The binder covers a largely hydrophobic surface of the KH type-2 domain of the GTPase Era from Deinococcus geothermalis, where the exposed edge of a β-sheet lies beside a group of helices.

Target sequence: LREELPYAVATRVTNWTEREDGLQRIEAELIVEKNAHKGMVIGAGGKMLREIGQAARKQLEVFLNCKVFLGLEVIVIP

Starting minibinder, 67 residues: HPPLEVVTIDLSLSLKEQRRSLADYREEALSAADEAERAGDPERLKKALILYAAWVVVKPTFEAKNQ

Structure prediction before any mutation:
């Protein structure tokens, strides 16, 4: 058996819908292995998670050439 | 919730290997999207865009962790 656990950060998209005006609504999860990693990703007052989400939304809007709403959650799965 | 396409970075690897893994996911997603468009296959295109979206979300997380 392994003596050490692998460390990973993962992302999965849990929902993708299109609103009538063409807006793409995407729900995604950031998966971390430890509570300490969750705290780093969320940041003080949730600031880091908001910055991650805003950066991702902007990249998606450019790539898809449409408005995007991106909902993010951080989930711990040891 | 049902599993969709997942982008995973193994943090136990070297930083160089982690960056390579990210680049591989991006290339896979873009190549799949190009192929789906050429085939006129909207379900394949949706799957490729889902993978790309997963990559887009993990990239700023990776950059923040490695600042």
């Amino acid at each position: 058996l392994r003596e050490e656990l692998p460390y990973a950060v993962a992302t999965r998209v849990t929902n993708w819908t299109e609103r009538e005006d063409g807006l793409q609504r995407i729900e995604a999860e950031l998966i971390v292995e430890k509570n300490a990693h969750k705290g780093m990703v969320i940041g003080a007052g949730g600031k880091m998670l908001r910055e991650i989400g805003q950066a991702a939304r902007k990249q998606l809007e450019v790539f898809l050439n449409c408005k995007v709403f991106l909902g993010l959650e951080v989930i711990v799965i040891p | 919730h049902p599993p969709l396409e997942v982008v995973t970075i193994d943090l136990s690897l070297s930083l160089k290997e982690q960056r390579r893994s990210l680049a591989d996911y991006r290339e896979e997603a873009l190549s799949a999207a190009d192929e789906a468009e050429r085939a006129g296959d909207p379900e394949r295109l949706k799957k490729a865009l889902i993978l790309y979206a997963a990559w887009v979300v993990v990239k700023p997380t990776f950059e923040a962790k490695n600042q």

The binder's strand pairs with the sheet edge at target V9 and T11, while its second helix lies against both the sheet and the target helix bearing L60 and F63. All structures are computed, and every statement about binding comes from a prediction of the interface, not from a measurement. Each mutant is compared with the template, meaning the best design so far, and every replacement is in the binder.

## I9R

I9R is expected to be a weaker binder than the starting design. In the binder's strand, I9 forms a backbone hydrogen bond with target V9, whereas the arginine mutant cannot be placed reliably. A long, charged side chain may be a poor fit for this nonpolar stretch of the sheet edge.

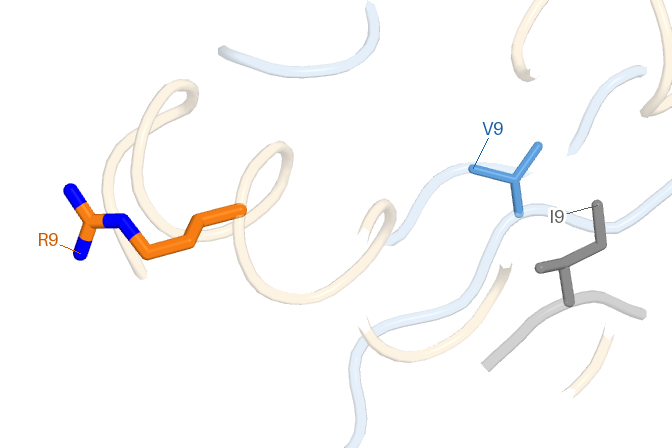
I9R laid onto the template's pose near target V9, with the old side chain in gray, the new one in orange and target residues in blue. Only one of the repeated predictions is pictured each time, with dashes for its possible hydrogen bonds; the text follows the consensus of the predictions, so the two can differ.

## A54H

The calculation disfavors A54H, in the second helix. The alanine rests against target T11, and with histidine the binding mode becomes uncertain. There is probably too little room for a ring between helix and sheet.

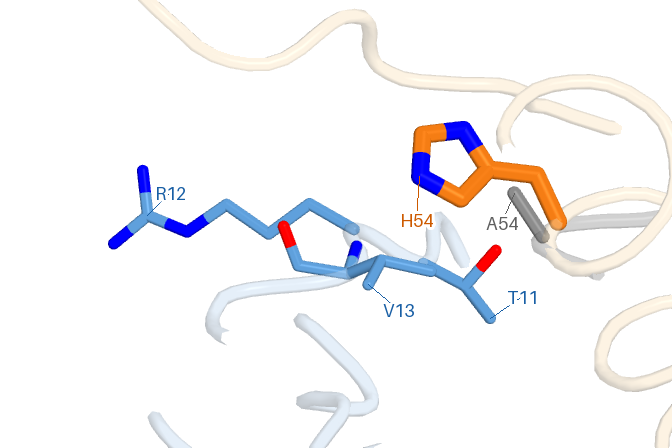
A54H with target T11, R12 and V13.

## V7A

V7A comes out behind in the prediction. The template's V7 pairs through its backbone with target T11, but the mutant has no dependable arrangement on the target. Alanine offers the same backbone groups, so the loss may reflect its lower preference for strand geometry.

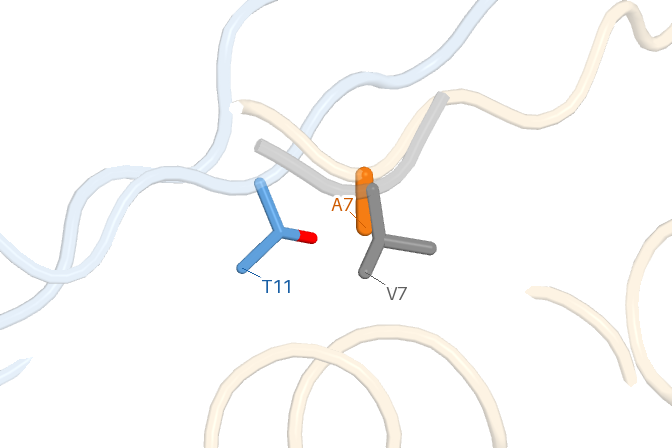
V7A beside target T11.

## I50S

I50S, in the second helix, is predicted to stabilize the complex greatly. Isoleucine contacts target V13 and W16, while serine keeps only V13 and binder K46 now settles against W16. Contacts from binder L49 to target L64 and from binder P60 to target I52 lapse. The smaller residue may relieve crowding and let the helix seat better. This mutant becomes the template.

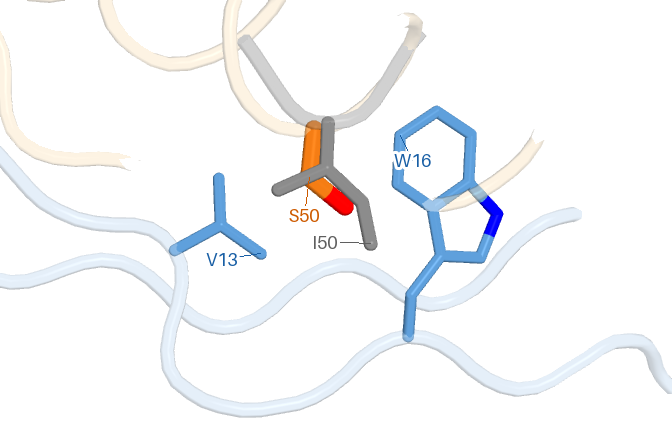
I50S with target V13 and W16.

## A54W

A54W is computed to be strongly unfavorable. A methyl group against target T11 gives way to a bulky indole, and the model finds no trustworthy placement for the binder. Together with the histidine result, this suggests a tight space limit.

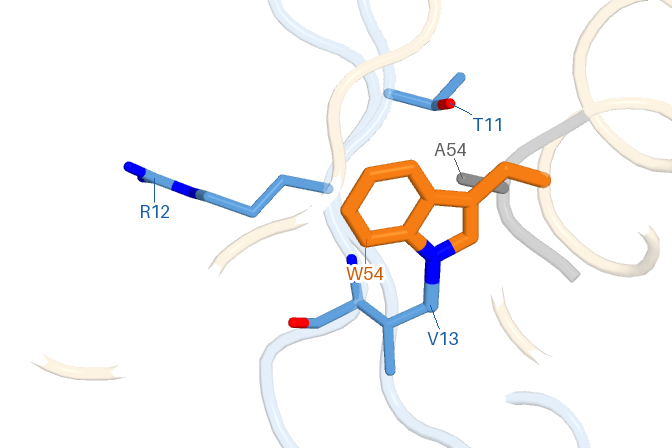
A54W with target T11, R12 and V13.

## V57M

V57M is predicted to destabilize the complex. From the second helix, valine reaches target T11, L30 and L72; methionine retains only T11, and binder A64 parts from target M48. A compact, branched side chain seems to fill this hydrophobic hollow better than a long, flexible one.

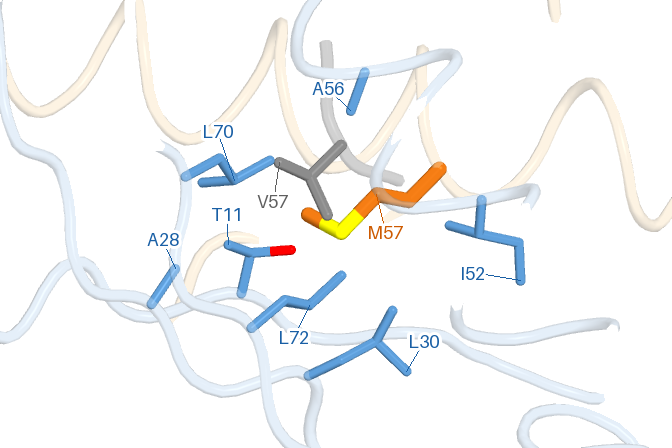
V57M among target residues including T11, L30, L70 and L72.

## K46W

The K46W mutant is expected to be a much weaker binder. The lysine, in the second helix, lies along target W16 and donates a hydrogen bond to its backbone. Tryptophan preserves the packing without the bond, which suggests that aromatic surface cannot substitute for that polar link.

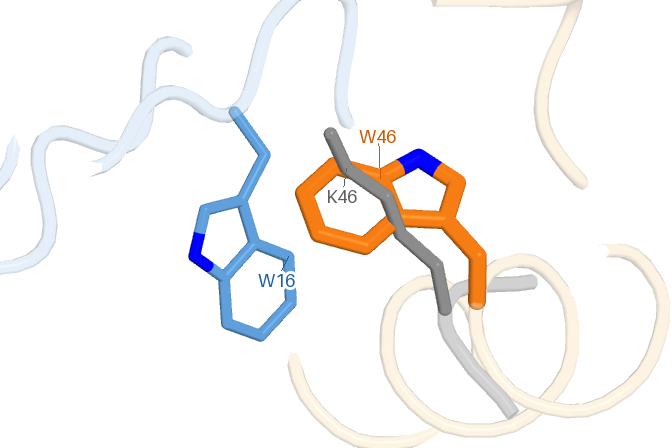
K46W beside target W16.

## Q18K

Q18K falls far behind in the prediction. The glutamine, in the first helix, has no persistent contact with the target, yet the lysine mutant cannot be positioned with confidence. The contacts do not explain this result.

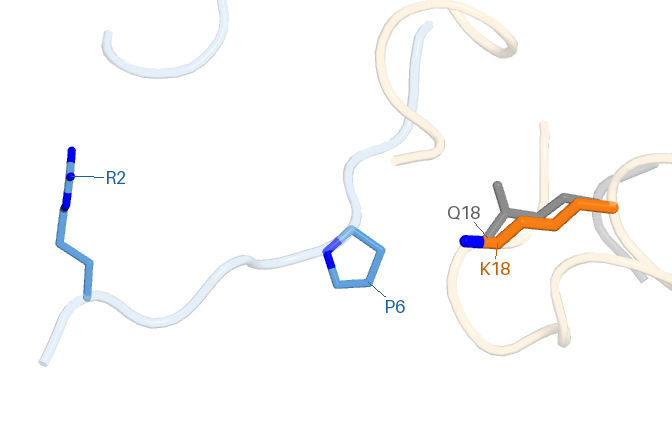
Q18K with target R2 and P6.

## V7S

The calculation strongly disfavors V7S. Valine's backbone bonds to target T11, whereas serine leaves the complex poorly defined. As with alanine, removing a β-branched, nonpolar side chain may undermine the strand that presents this bond.

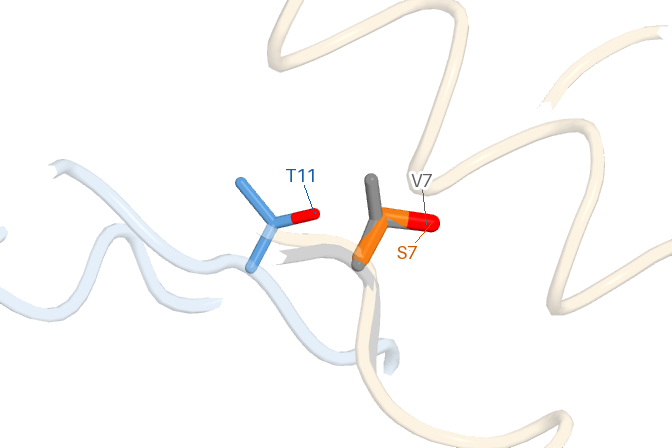
V7S beside target T11.

## K65I

K65I is expected to give a stronger binder. Near the end of the second helix, lysine only grazes target M40, while isoleucine nestles against target V9 and V41, a plausible match of nonpolar surfaces. Farther away, binder P3 meets target R12, and binder L4 gains packing and a backbone hydrogen bond with target V13. The replacement joins I50S in the template.

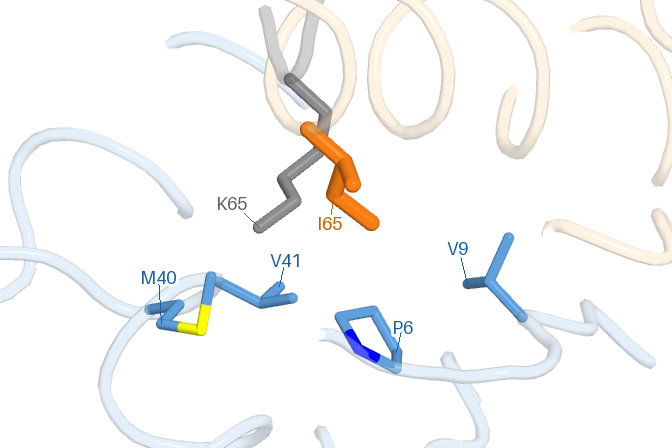
K65I with target P6, V9, M40 and V41.

## I9Y

I9Y is predicted to destabilize the complex severely. The backbone bond to target V9 disappears, and tyrosine lies against target R12 instead. Binder P3 and V6 lose R12, and binder L4 loses its bond to target V13, suggesting a displaced strand. Like arginine, tyrosine may be less able than isoleucine to hold the pairing in register.

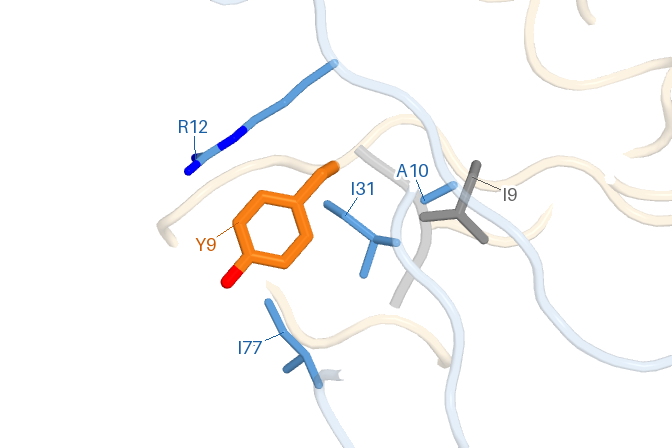
I9Y with target A10, R12, I31 and I77, the template laid onto the mutant's pose.

## Y52M

Y52M is computed to be unfavorable. Tyrosine, on the second helix, spans target L60 and F63, but methionine reaches only F63. Binder A53 also loses L60, and the bond from binder L4 to target V13 is absent. A broad ring probably covers this helical face better than a slender chain.

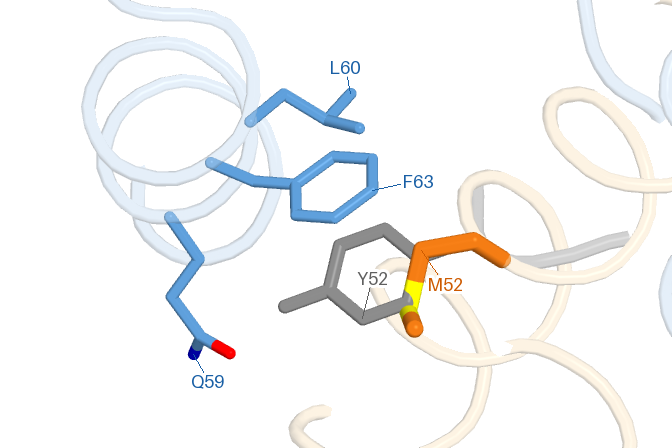
Y52M with target Q59, L60 and F63.

## V7Y

The prediction puts V7Y behind the template. The backbone bond to target T11 survives, but binder P3 loses target R12 and binder Y52 loses target L60. With both smaller and larger residues disfavored, valine's size and branching appear to matter beyond the bond itself.

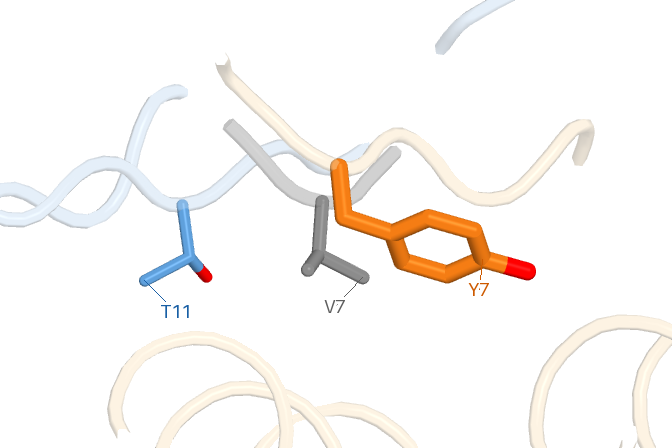
V7Y beside target T11.

## P2Q

P2Q leaves predicted binding about the same and is not retained. Proline in the N-terminal loop merely brushes target T14, and glutamine finds no lasting partner. The links from binder P3 to target R12 and from binder L4 to target V13 vanish too, so they may contribute little.

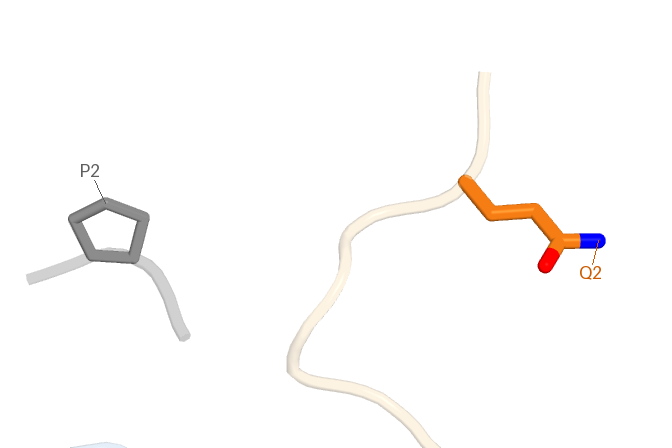
P2Q, with the template laid onto the mutant's pose and no target residue near enough to draw.

## W55Y

W55Y is computed to be roughly neutral, and the template stands. The second-helix tryptophan skims target Q59, while tyrosine makes no consistent contact, as befits a peripheral position. Binder P3 and L4 again release target R12 and V13 without evident cost.

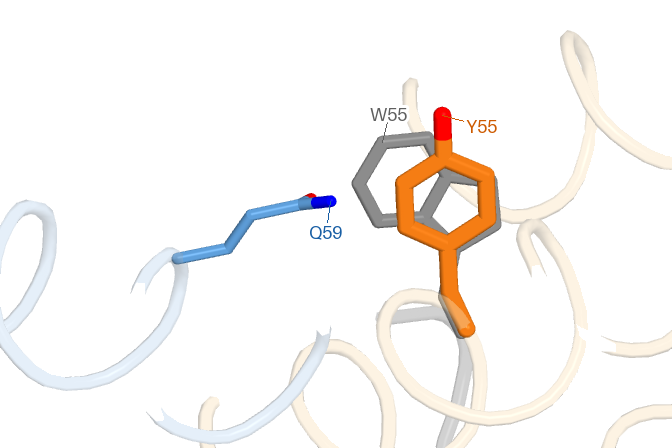
W55Y beside target Q59.

## Y52I

Y52I is disfavored by the calculation. Isoleucine keeps target F63 but gives up target L60. Binder P60 gains target A55, while binder P3 and L4 lose target R12 and V13. Because those N-terminal losses also occur in neutral mutants, reduced coverage of L60, shared with Y52M, is the likelier cause.

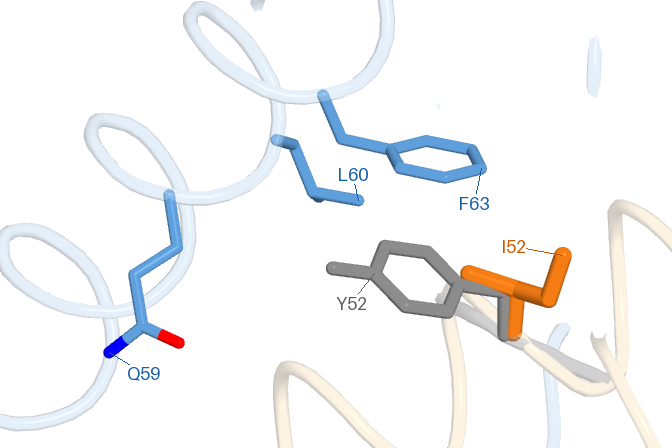
Y52I with target Q59, L60 and F63.

## T8Y

T8Y comes out about level in the prediction and is not carried forward. Threonine touches target A10, whereas tyrosine touches target A8, and binder P3 and L4 once more lose target R12 and V13. This side chain should point to the opposite face of the strand from binder V7 and I9, which may explain its tolerance of a ring.

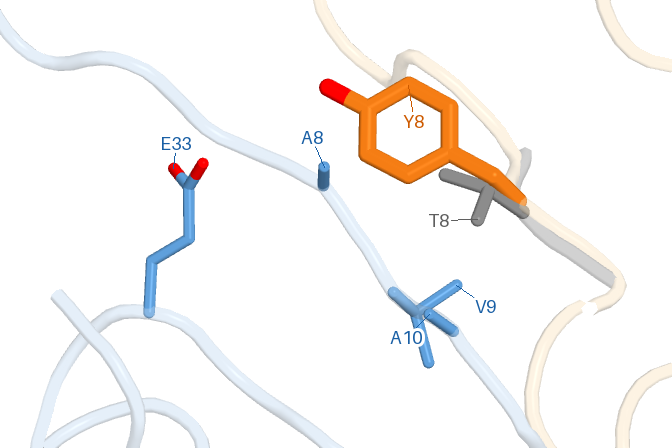
T8Y with target A8, V9, A10 and E33.

## V58T

The calculation favors V58T, in the second helix. Valine simply rests on target T11, while threonine forms a hydrogen bond with it. Exchanging a methyl for a hydroxyl preserves the branched shape and probably satisfies a polar group within the interface. The template takes on this replacement.

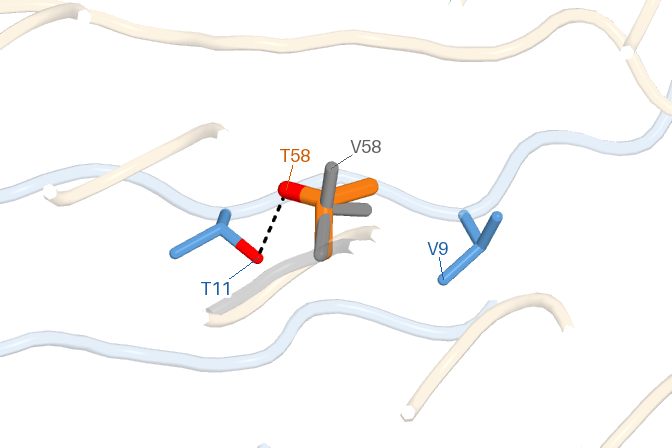
V58T with target V9 and T11.

## E5A

E5A comes out ahead in the prediction and is kept. Either residue bonds through its backbone to target V13. With alanine in the strand, binder L4 gains target W16, while binder L49 loses target F63. Removing the charged side chain may help the strand's end settle, though the contacts give no clear cause.

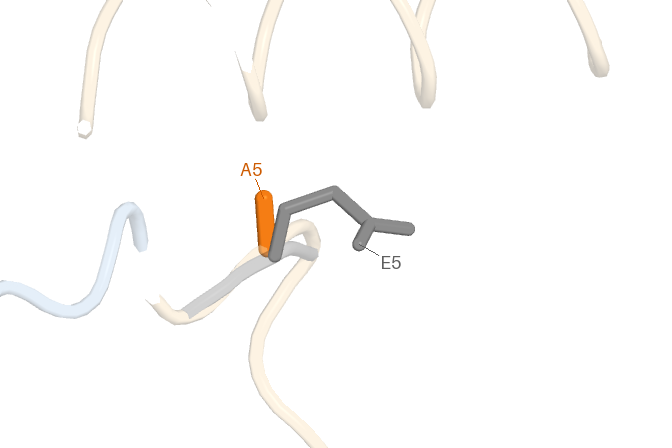
E5A, with no target residue near enough to draw.

## The resulting design

The best design overall is E5A+I50S+V58T+K65I. It is expected to be a much stronger binder than the start, and its interface is modelled with confidence.

Final sequence: HPPLAVVTIDLSLSLKEQRRSLADYREEALSAADEAERAGDPERLKKALSLYAAWVVTKPTFEAINQ

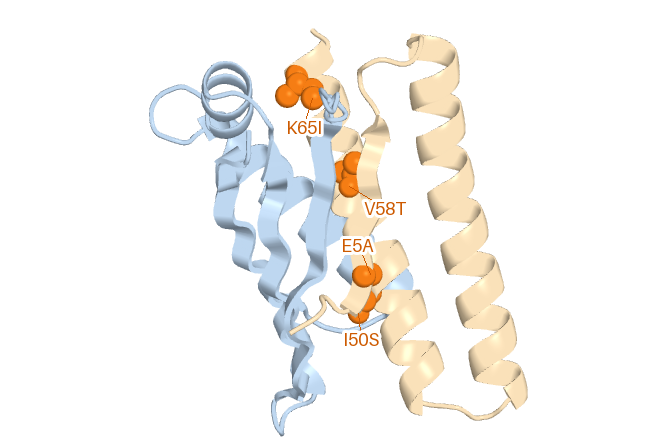
The whole final complex, with the target in pale blue, the binder in pale orange and side chains that differ from the start as orange spheres.

The predictions favor a binder that extends the target's sheet through backbone bonds to Y7, V9, T11 and V13. Along this stretch they prefer β-branched, nonpolar residues at binder V7 and I9, and alanine over glutamate at position 5. On the binder's second helix they favor lysine at 46 beside target W16, an aromatic ring at 52 across target L60 and F63, compact valine at 57 against target L30 and L72, and isoleucine at 65 against target V9 and V41. Where the helix meets the sheet, they prefer small residues at binder positions 50 and 54, and a hydroxyl at 58 to bond with target T11.

Binder positions 2, 8 and 55 tolerate the replacements tried. The calculations argue against bulk at 50 or 54, a longer chain at 57, tryptophan at 46, loss of the ring at 52, loss of β-branching at 7 or 9 and, for reasons the contacts do not reveal, lysine at 18.